# Tuning a nanobody against a Rhodobacterales thioesterase domain protein

The target is a thioesterase domain-containing protein from Rhodobacterales.

Target sequence: MHYPPHEAPTSGVQQLIGFQPDLSNPDGSTRVTLDIGPQHLNVSGVLHGGLHTLLLDVATGFACARHCAMSGPFVPMLTLSLTTDYILAVREGRVVATGRVTGGGFKILYAEAQLHDVDGKLLSRATGVFKRAKT

Starting nanobody, numbered sequentially rather than by an antibody scheme: EVQLVESGGGLVQAGGSLRLSCAASGFTISDDVIDWYRQAPGKQRVVVASIDSDGDADYSNSVKGRFTISRDNAKNTVYLQMNSLKPEDTAVYYCAANRVKRGRLEYGYWGQGTQVTVSS

Backbone model:
Amino acid sequence: MHYPPHEAPTSGVQQLIGFQPDLSNPDGSTRVTLDIGPQHLNVSGVLHGGLHTLLLDVATGFACARHCAMSGPFVPMLTLSLTTDYILAVREGRVVATGRVTGGGFKILYAEAQLHDVDGKLLSRATGVFKRAKT
Amino acid sequence: EVQLVESGGGLVQAGGSLRLSCAASGFTISDDVIDWYRQAPGKQRVVVASIDSDGDADYSNSVKGRFTISRDNAKNTVYLQMNSLKPEDTAVYYCAANRVKRGRLEYGYWGQGTQVTVSS
């Protein structure tokens, strides 16, 4: 299956945190990139665990949105659950979350994501359940 | 015992129609999201239709306008009306029931599938 490219709408959390989504991959996967700065670090000087989860949530949610939209307009998604494994700490550089739909229909979807550094080390991963938002 | 059972598959000529049923026993589907999937030989299983508890339906582009998903809560059953059938609709069709309550998936069940074969 080939997915048309999409543009994600901007959000307040995107503007505040500074991640960049990419919804152009024809296999339907979604990339979310963040360049780590001081504002992203916890008290131990590593990327905050909540920001691992934020990036993974955006990557999975946008992958689900692409699946529901296909050639139509953007479809917003609601996160119902997201389970995250934190594997390695990271304190600087670029990180990339890659999300993909693993199952479900057009109303409830299942997705997964992994967060890697530029060297390809796995930093964290998530699985989640998403619901199409009613309009 | 909890079961979903698909029925109504068979052999049909191109341009024909079939109505699939997904009957639930051991639980009530009135609050569930019901999906119909299909899996053609050598292909991945893909969703073709979904219906929520309010009756709102969504369809894949490949079946939109030809297939209709509906629910009959009194019979604890969901239907897939398949019209204008094409040879590329040939697949095993599965139904799945999912309930989400208070932001959590409470359960998910799958049926065993029913074969649909559309001859040219």
């Amino acid at each position: 299956m080939h997915y048309p490219p999409h543009e994600a709408p901007t959000s307040g959390v995107q503007q505040l945190i500074g991640f960049q989504p990419d919804l152009s991959n024809p296999d339907g996967s979604t990339r979310v990139t963040l360049d780590i700065g001081p504002q992203h670090l916890n008290v131990s000087g590593v990327l905050h665990g909540g920001l691992h989860t934020l990036l993974l949530d955006v990557a999975t949610g946008f992958a689900c949105a692409r699946h529901c939209a296909m050639s139509g307009p953007f479809v917003p998604m609601l996160t119902l659950s997201l389970t995250t494994d934190y594997i390695l700490a990271v304190r600087e550089g670029r990180v990339v979350a890659t999300g993909r739909v693993t199952g479900g229909g057009f109303k409830i979807l299942y997705a997964e994501a992994q967060l890697h550094d530029v060297d390809g080390k796995l930093l964290s991963r998530a699985t989640g359940v998403f619901k199409r938002a009613k309009t | 015992e909890v079961q979903l059972v698909e029925s109504g598959g068979g052999l049909v000529q191109a341009g024909g129609s079939l109505r699939l049923s997904c009957a639930a026993s051991g639980f009530t589907i009135s609050d569930d999201v019901i999906d119909w999937y299909r899996q053609a030989p050598g292909k991945q299983r893909v969703v073709v239709a979904s219906i929520d508890s309010d009756g709102d339906a969504d369809y894949s582009n490949s079946v939109k306008g030809r297939f209709t998903i509906s629910r009959d809560n009194a019979k604890n059953t969901v239907y897939l009306q398949m019209n204008s059938l094409k040879p590329e609709d040939t697949a095993v069709y599965y139904c799945a029931a999912n309930r989400v309550k208070r932001g959590r998936l409470e359960y998910g069940y799958w049926g065993q599938g029913t074969q649909v074969t559309v001859s040219s």

All structures and binding changes here are computational predictions, not measurements.

## 1. N98H

The first mutation replaces an asparagine in the binder's CDR3 loop with histidine. The starting design cannot be placed reliably on the target, so the asparagine's contacts are unknown.

The modelled interaction gets stronger, and this variant becomes the incumbent, the design on which further mutations are made. H98 rests against target I108 and Y110 and hydrogen-bonds to Y110. Histidine probably suits the spot because its ring offers both a flat packing surface and polar nitrogens.

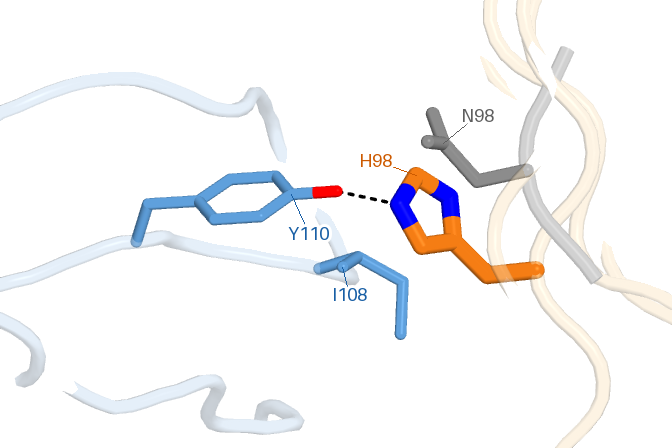
N98H, with the old side chain in gray, the new one in orange, and target I108 and Y110 in blue. Here and below, any dashes link polar atoms that lie close in one sampled model; a bond that most other predictions lack is treated as absent in the text.

## 2. I29L and V33T

Both mutations fall in CDR1. Binder I29 makes no consistent contact with the target, while V33 lies against target K107 and I108.

This variant is predicted to bind much more weakly and has no dependable pose. Threonine may put a hydroxyl where a nonpolar surface is needed, or leucine may disturb the loop's shape; the two effects cannot be separated.

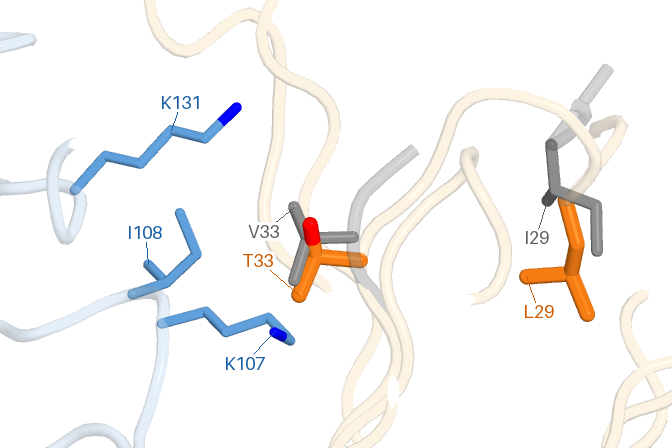
V33T and I29L, shown with target K107, I108 and K131.

## 3. S50D, D54Q and G103W

In CDR2, binder S50 sits against target F106 and K107, and D54 forms a salt bridge with target K134. In CDR3, binder G103 only grazes target L78, T79 and L80.

The modelled interaction becomes much stronger, and all three mutations carry forward. D50 hydrogen-bonds to the backbone of target F106 and K107 and pairs with the lysine's charge. W103 reaches target L78, while Q54 gives up the salt bridge.

Elsewhere, binder Y59 and N61 gain hydrogen bonds to target S71 and M70, and V100 meets target I108, though binder Y37 loses its bond to target G105. The gain may reflect this broader resettling, and no single mutation can claim it.

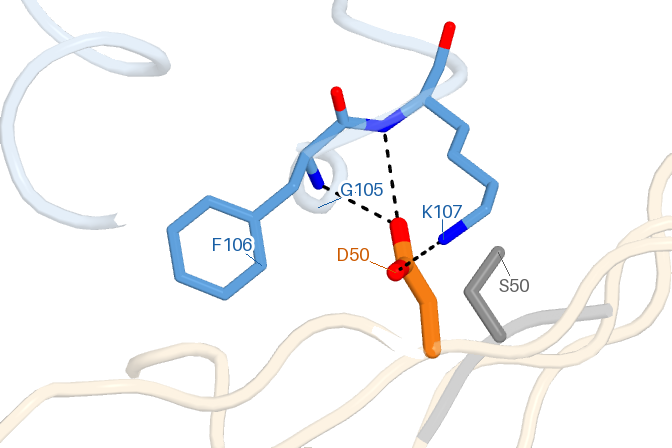
S50D beside target G105, F106 and K107.

## 4. D35N, D52S and D58G

Three binder aspartates become neutral. D35 in CDR1 brushes target G104 and G105. In CDR2, D52 leans on target K107, while D58 contacts target F106 and forms salt bridges with K107 and R132.

Predicted binding is far weaker, with no reliable placement on the target. Removing acids from a positively charged patch is a plausible cause, particularly at D58, but the mutations are only seen together.

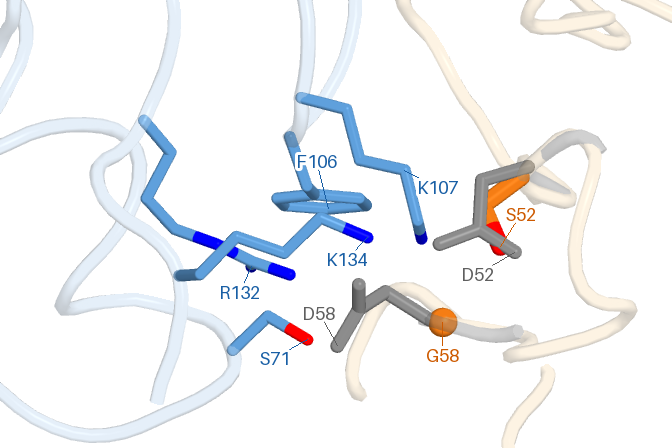
D58G and D52S, with target F106, K107, R132 and K134.

## 5. D58E

This mutation keeps the charge at binder position 58 and lengthens the side chain by one carbon. The aspartate touches target F106 and pairs with K107 and R132.

The modelled interaction weakens. Glutamate keeps all those contacts, but neighboring binder Y59 loses its backbone hydrogen bond to target S71, which binder K64 now touches. The extra length may preserve the salt bridges at the cost of nudging the adjacent backbone. D58 stays.

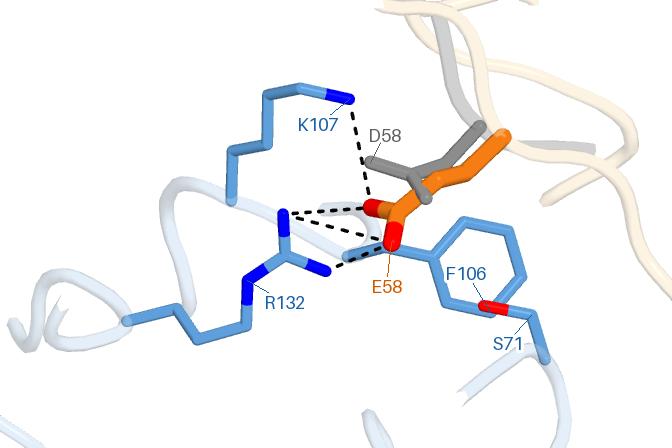
D58E among target S71, F106, K107 and R132.

## 6. W103G and G108Y

In CDR3, binder W103, which lies against target L78, reverts to glycine. Binder G108, in marginal contact with target Y110, becomes tyrosine.

The variant is predicted to bind more tightly and takes over as incumbent. Y108 packs against target Y110 and hydrogen-bonds to the backbone of target G104, while the backbone of binder G103 bonds to target S81. Target K107 trades its salt bridge with binder D50 for one with D56, and D50 picks up contact with target G105. Binder Y37 and V100 each lose a packing contact.

The tyrosine plausibly fills unused space while glycine lets the loop approach S81, although their contributions are mixed here.

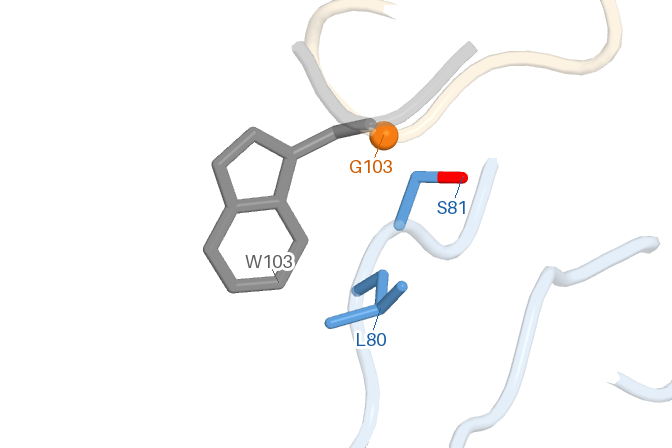
W103G near target L80 and S81.

## 7. L105I

Binder L105 in CDR3 rests on target Y110. Isoleucine has the same size but branches closer to the backbone.

The modelled interaction gets much weaker. I105 still touches Y110, but binder D50 loses contact with target G105, and N61 loses a hydrogen bond to target M70. The different branching may shift how the nanobody sits, though the local contacts do not explain so large a drop.

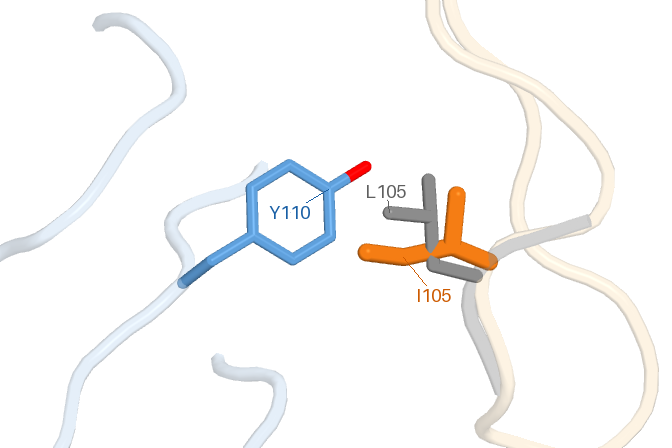
L105I next to target Y110.

## 8. G103L and R104T

Two CDR3 neighbors change. Binder G103 bonds through its backbone to target S81, and R104 just skims target S81 and T83.

This pair is predicted to bind more weakly. L103 keeps the hydrogen bond and adds contact with target L80, T104 brushes target V129, and binder D50 slips away from target G105. The added packing may not repay the loss of glycine's flexibility or of the arginine.

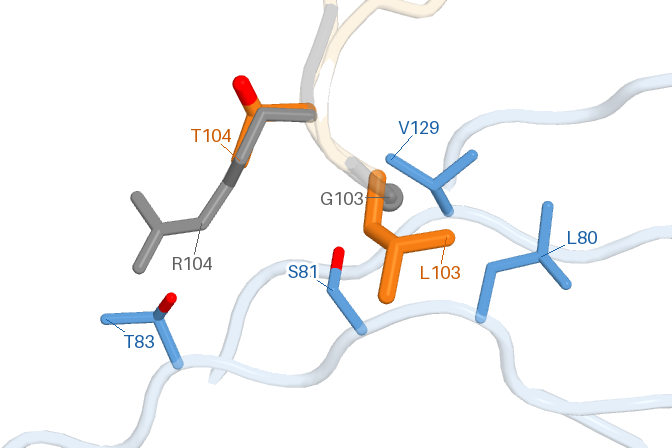
G103L and R104T, with target L80, S81, T83 and V129.

## 9. D50S and E106V

Binder D50 lies along target G105, F106 and K107, bonding to the backbone of the last two. E106, in the binder's CDR3, has no regular partner on the target.

Predicted binding is about the same, so the incumbent stays. S50 retains the packing and backbone bond at target F106. Binder D56 loses its salt bridge to target K107 and Y59 its bond to target S71, while N61 gains a bond to S71 and D58 packs against target R132. These exchanges may roughly cancel, suggesting that position 50 can do without a charge.

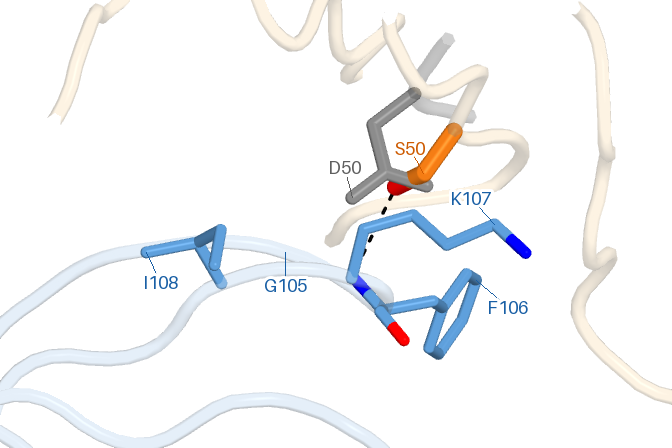
D50S alongside target G105, F106, K107 and I108.

## 10. G103M

Binder G103, with its backbone hydrogen bond to target S81, now changes alone, to methionine.

The result is a weaker modelled interaction. M103 keeps that bond and reaches target L80, and binder Y108 gains contact with the target's own G103. However, binder D50 and D58 lose packing against target G105 and K107, respectively. A side chain here seems to buy local contact at the expense of the CDR2 fit.

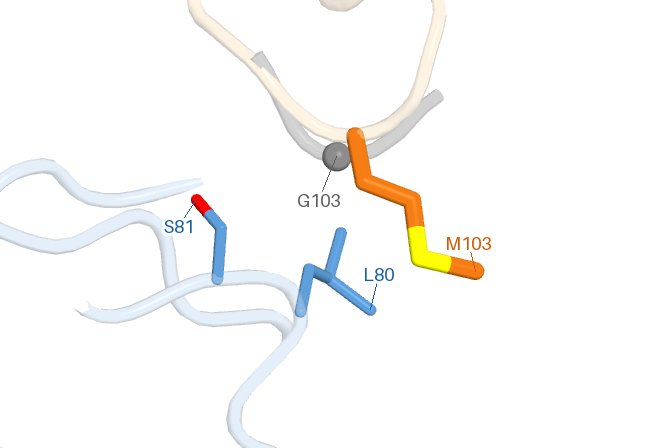
G103M with target L80 and S81.

## 11. D50V and R104H

Valine replaces binder D50, which hydrogen-bonds to the backbone of target F106 and K107. Histidine replaces binder R104, which lightly touches target S81 and T83.

The variant is predicted to bind far more weakly, and its pose is uncertain. Unlike aspartate or serine, valine has no side-chain oxygen to bond with the target backbone. That is a likely cost, although R104H may contribute.

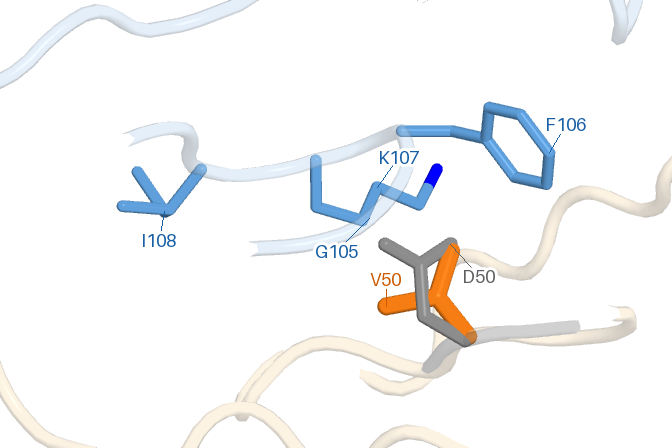
D50V, shown with target G105, F106, K107 and I108.

## 12. D35I and Y59T

Binder D35 sits at the edge of contact with target G104 and G105. In CDR2, the backbone of Y59 hydrogen-bonds to target S71.

The modelled interaction weakens sharply. I35 packs against both glycines, but T59 loses the S71 bond. Binder Y108 also loses its bond to target G104, and D58 and V100 lose packing on target K107 and Y110. Isoleucine may crowd the target's glycine-rich loop, though the threonine could share the blame.

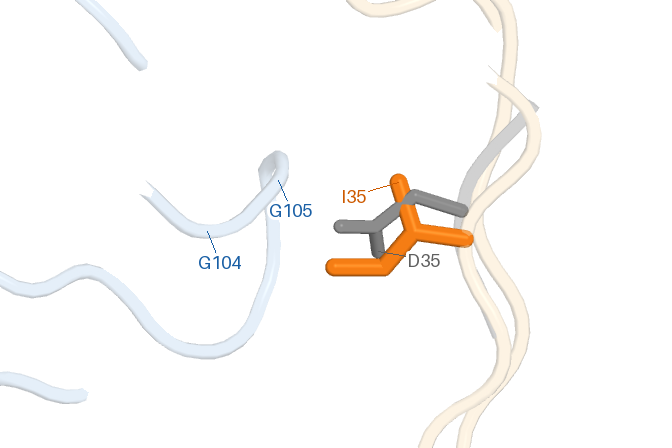
D35I beside target G104 and G105.

## 13. D50T and G103T

Threonine goes into two binder positions: D50, which bonds to the backbone of target F106 and K107, and G103, which bonds to target S81.

Binding is predicted to be much weaker, and no convincing pose emerges. Threonine has a hydroxyl like serine but branches like valine, so it may fit poorly at position 50. It could also restrict CDR3 where glycine lets it bend.

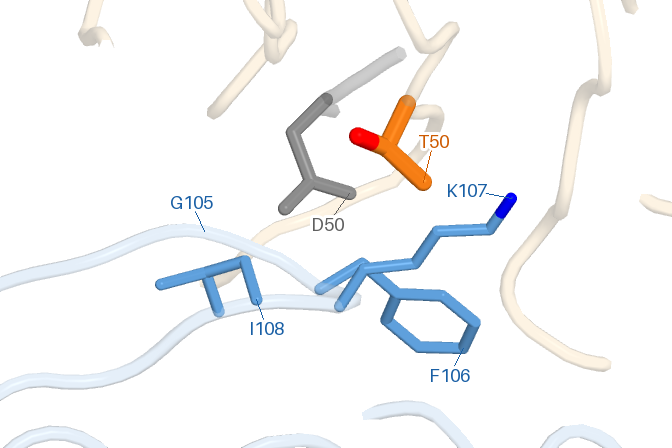
D50T with target G105, F106, K107 and I108.

## 14. D52W, A57Y and L105Y

Three binder residues become aromatic. In CDR2, D52 packs against target K107 and A57 scarcely reaches it; in CDR3, L105 contacts target Y110.

The modelled interaction is far weaker, leaving no trustworthy pose to inspect. The large rings may simply not fit, and D52W also removes an acid beside a target lysine.

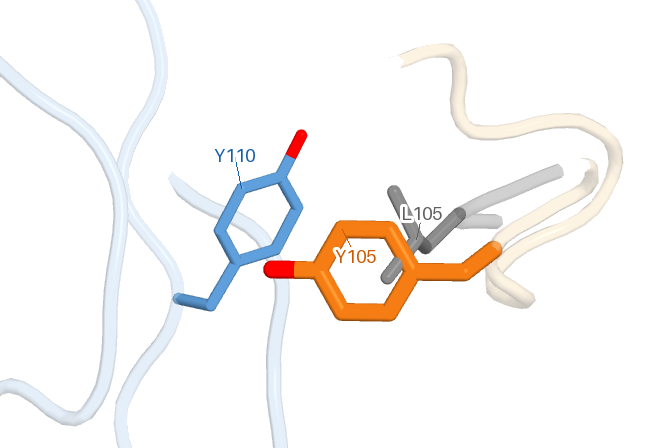
L105Y shown with target Y110.

## 15. D50S, Q54D, Y59S and K101V

Binder positions 50 and 54 return to their starting residues, alongside mutations at 59 in CDR2 and 101 in CDR3. D50 bonds to the backbone of target F106 and K107, and Y59 to target S71. Neither Q54 nor K101 has a lasting target contact.

This variant is predicted to bind more tightly, and all four mutations enter the incumbent. S50 keeps the bond to F106, S59 only brushes target S71 and F106, and V101 makes no steady contact. Binder D54 and D52 both form salt bridges with target K134. Binder D35 gains a bond to the backbone of target G105 and N61 packs against target M70, while D56 loses its packing on K107.

The pair of acids at K134 is an appealing explanation, but no variant tests Q54D alone.

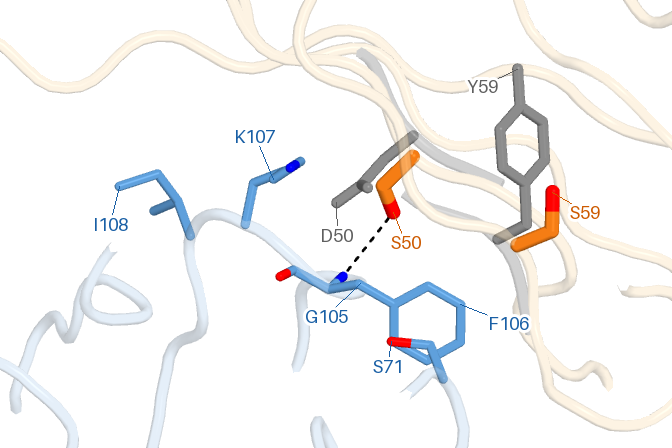
D50S and Y59S, with target S71, G105, F106 and K107.

## 16. Y108Q

Binder Y108 lies against target Y110 and hydrogen-bonds to the backbone of target G104. Its replacement, glutamine, is polar and flexible.

The modelled interaction gets much weaker, and the nanobody no longer has a well-defined pose. The ability to hydrogen-bond is apparently not enough: the tyrosine ring probably supplies packing while holding its hydroxyl in place.

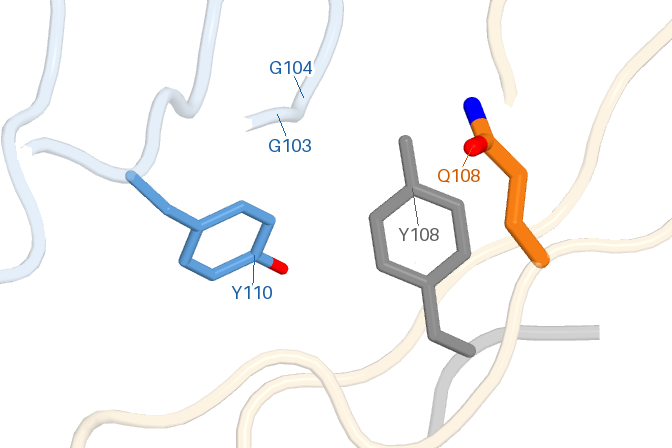
Y108Q near target G103, G104 and Y110.

## 17. H98V

Valine replaces binder H98, which touches target I108 and Y110 and hydrogen-bonds to the latter.

Predicted binding becomes far weaker. V98 keeps the I108 contact but loses both interactions with Y110. Binder V100 and Y108 gain packing on target I108 and G104, while N61, in the framework, loses its hold on target M70. Histidine's link to Y110 may therefore help orient the whole nanobody.

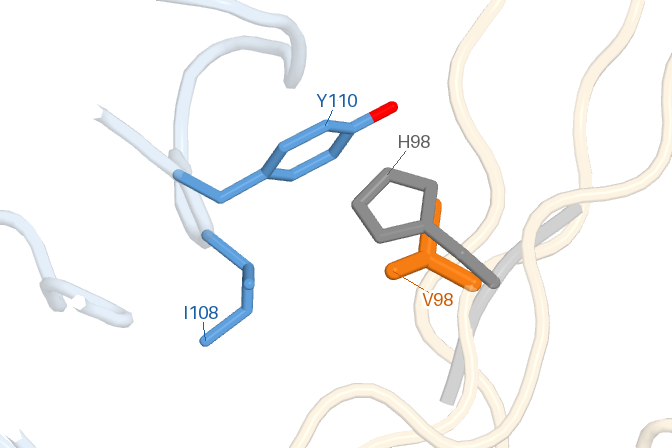
H98V beside target I108 and Y110.

## 18. D56Y, S59I, H98R and G103N

In CDR2, binder D56 holds target K107 through a salt bridge and a backbone hydrogen bond, and S59 grazes target S71 and F106. In CDR3, H98 engages target I108 and Y110, and binder G103 bonds to target S81.

The variant is predicted to bind much more weakly and cannot be positioned with confidence. Removing an acid and adding an arginine probably suits this basic surface poorly, but any of the four mutations could contribute.

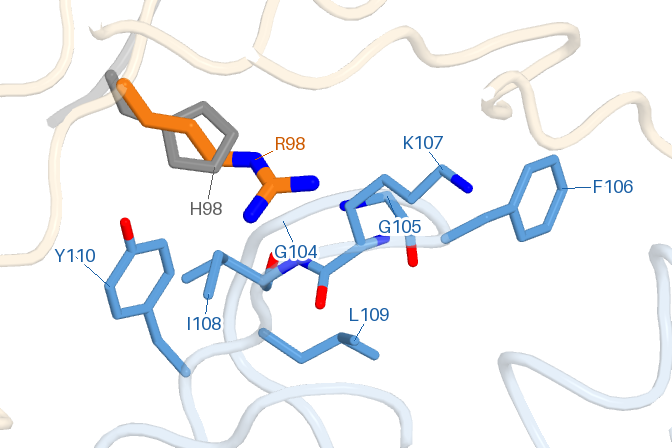
H98R with the target stretch from G104 to Y110.

## What the predictions favor

The best design is variant 15, predicted to bind far more tightly than the start. Its net mutations are Y59S, N98H, K101V and G108Y, and its modelled interface is a confident one.

Final sequence: EVQLVESGGGLVQAGGSLRLSCAASGFTISDDVIDWYRQAPGKQRVVVASIDSDGDADSSNSVKGRFTISRDNAKNTVYLQMNSLKPEDTAVYYCAAHRVVRGRLEYYYWGQGTQVTVSS

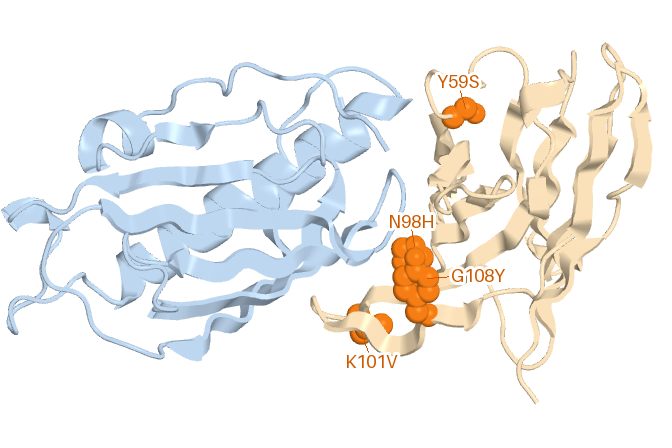
The final complex, with the target in pale blue, the binder in pale orange, and side chains that differ from the start as orange spheres.

Around target I108 and Y110, the predictions favor closely fitted packing backed by hydrogen bonds. The binder does best with histidine at 98, leucine at 105 and tyrosine at 108, and a single substitution at each greatly weakens modelled binding. Binder V33 and V100 add nonpolar contact to this patch.

Opposite target K107, R132 and K134, they favor aspartates at binder positions 52, 54, 56 and 58. Length matters at 58, where glutamate is predicted to bind more weakly; support for the others comes from contacts and combined mutations.

The target's exposed backbone from G104 to F106 takes hydrogen bonds from binder D35, Y37, S50 and Y108, and position 50 accepts serine or aspartate. Glycine is favored at binder 103, beside target S81. The framework also contributes, notably N61 against target A69 to S71, though no variant changes it.

The predictions argue against stripping acids from CDR2, losing the rings at 98 and 108, or adding bulk at 103 just to reach target L80. With less certainty, they also disfavor valine or threonine at 50. Even conservative swaps deserve care here, since a mutation can keep its own contacts and still loosen the modelled interface elsewhere.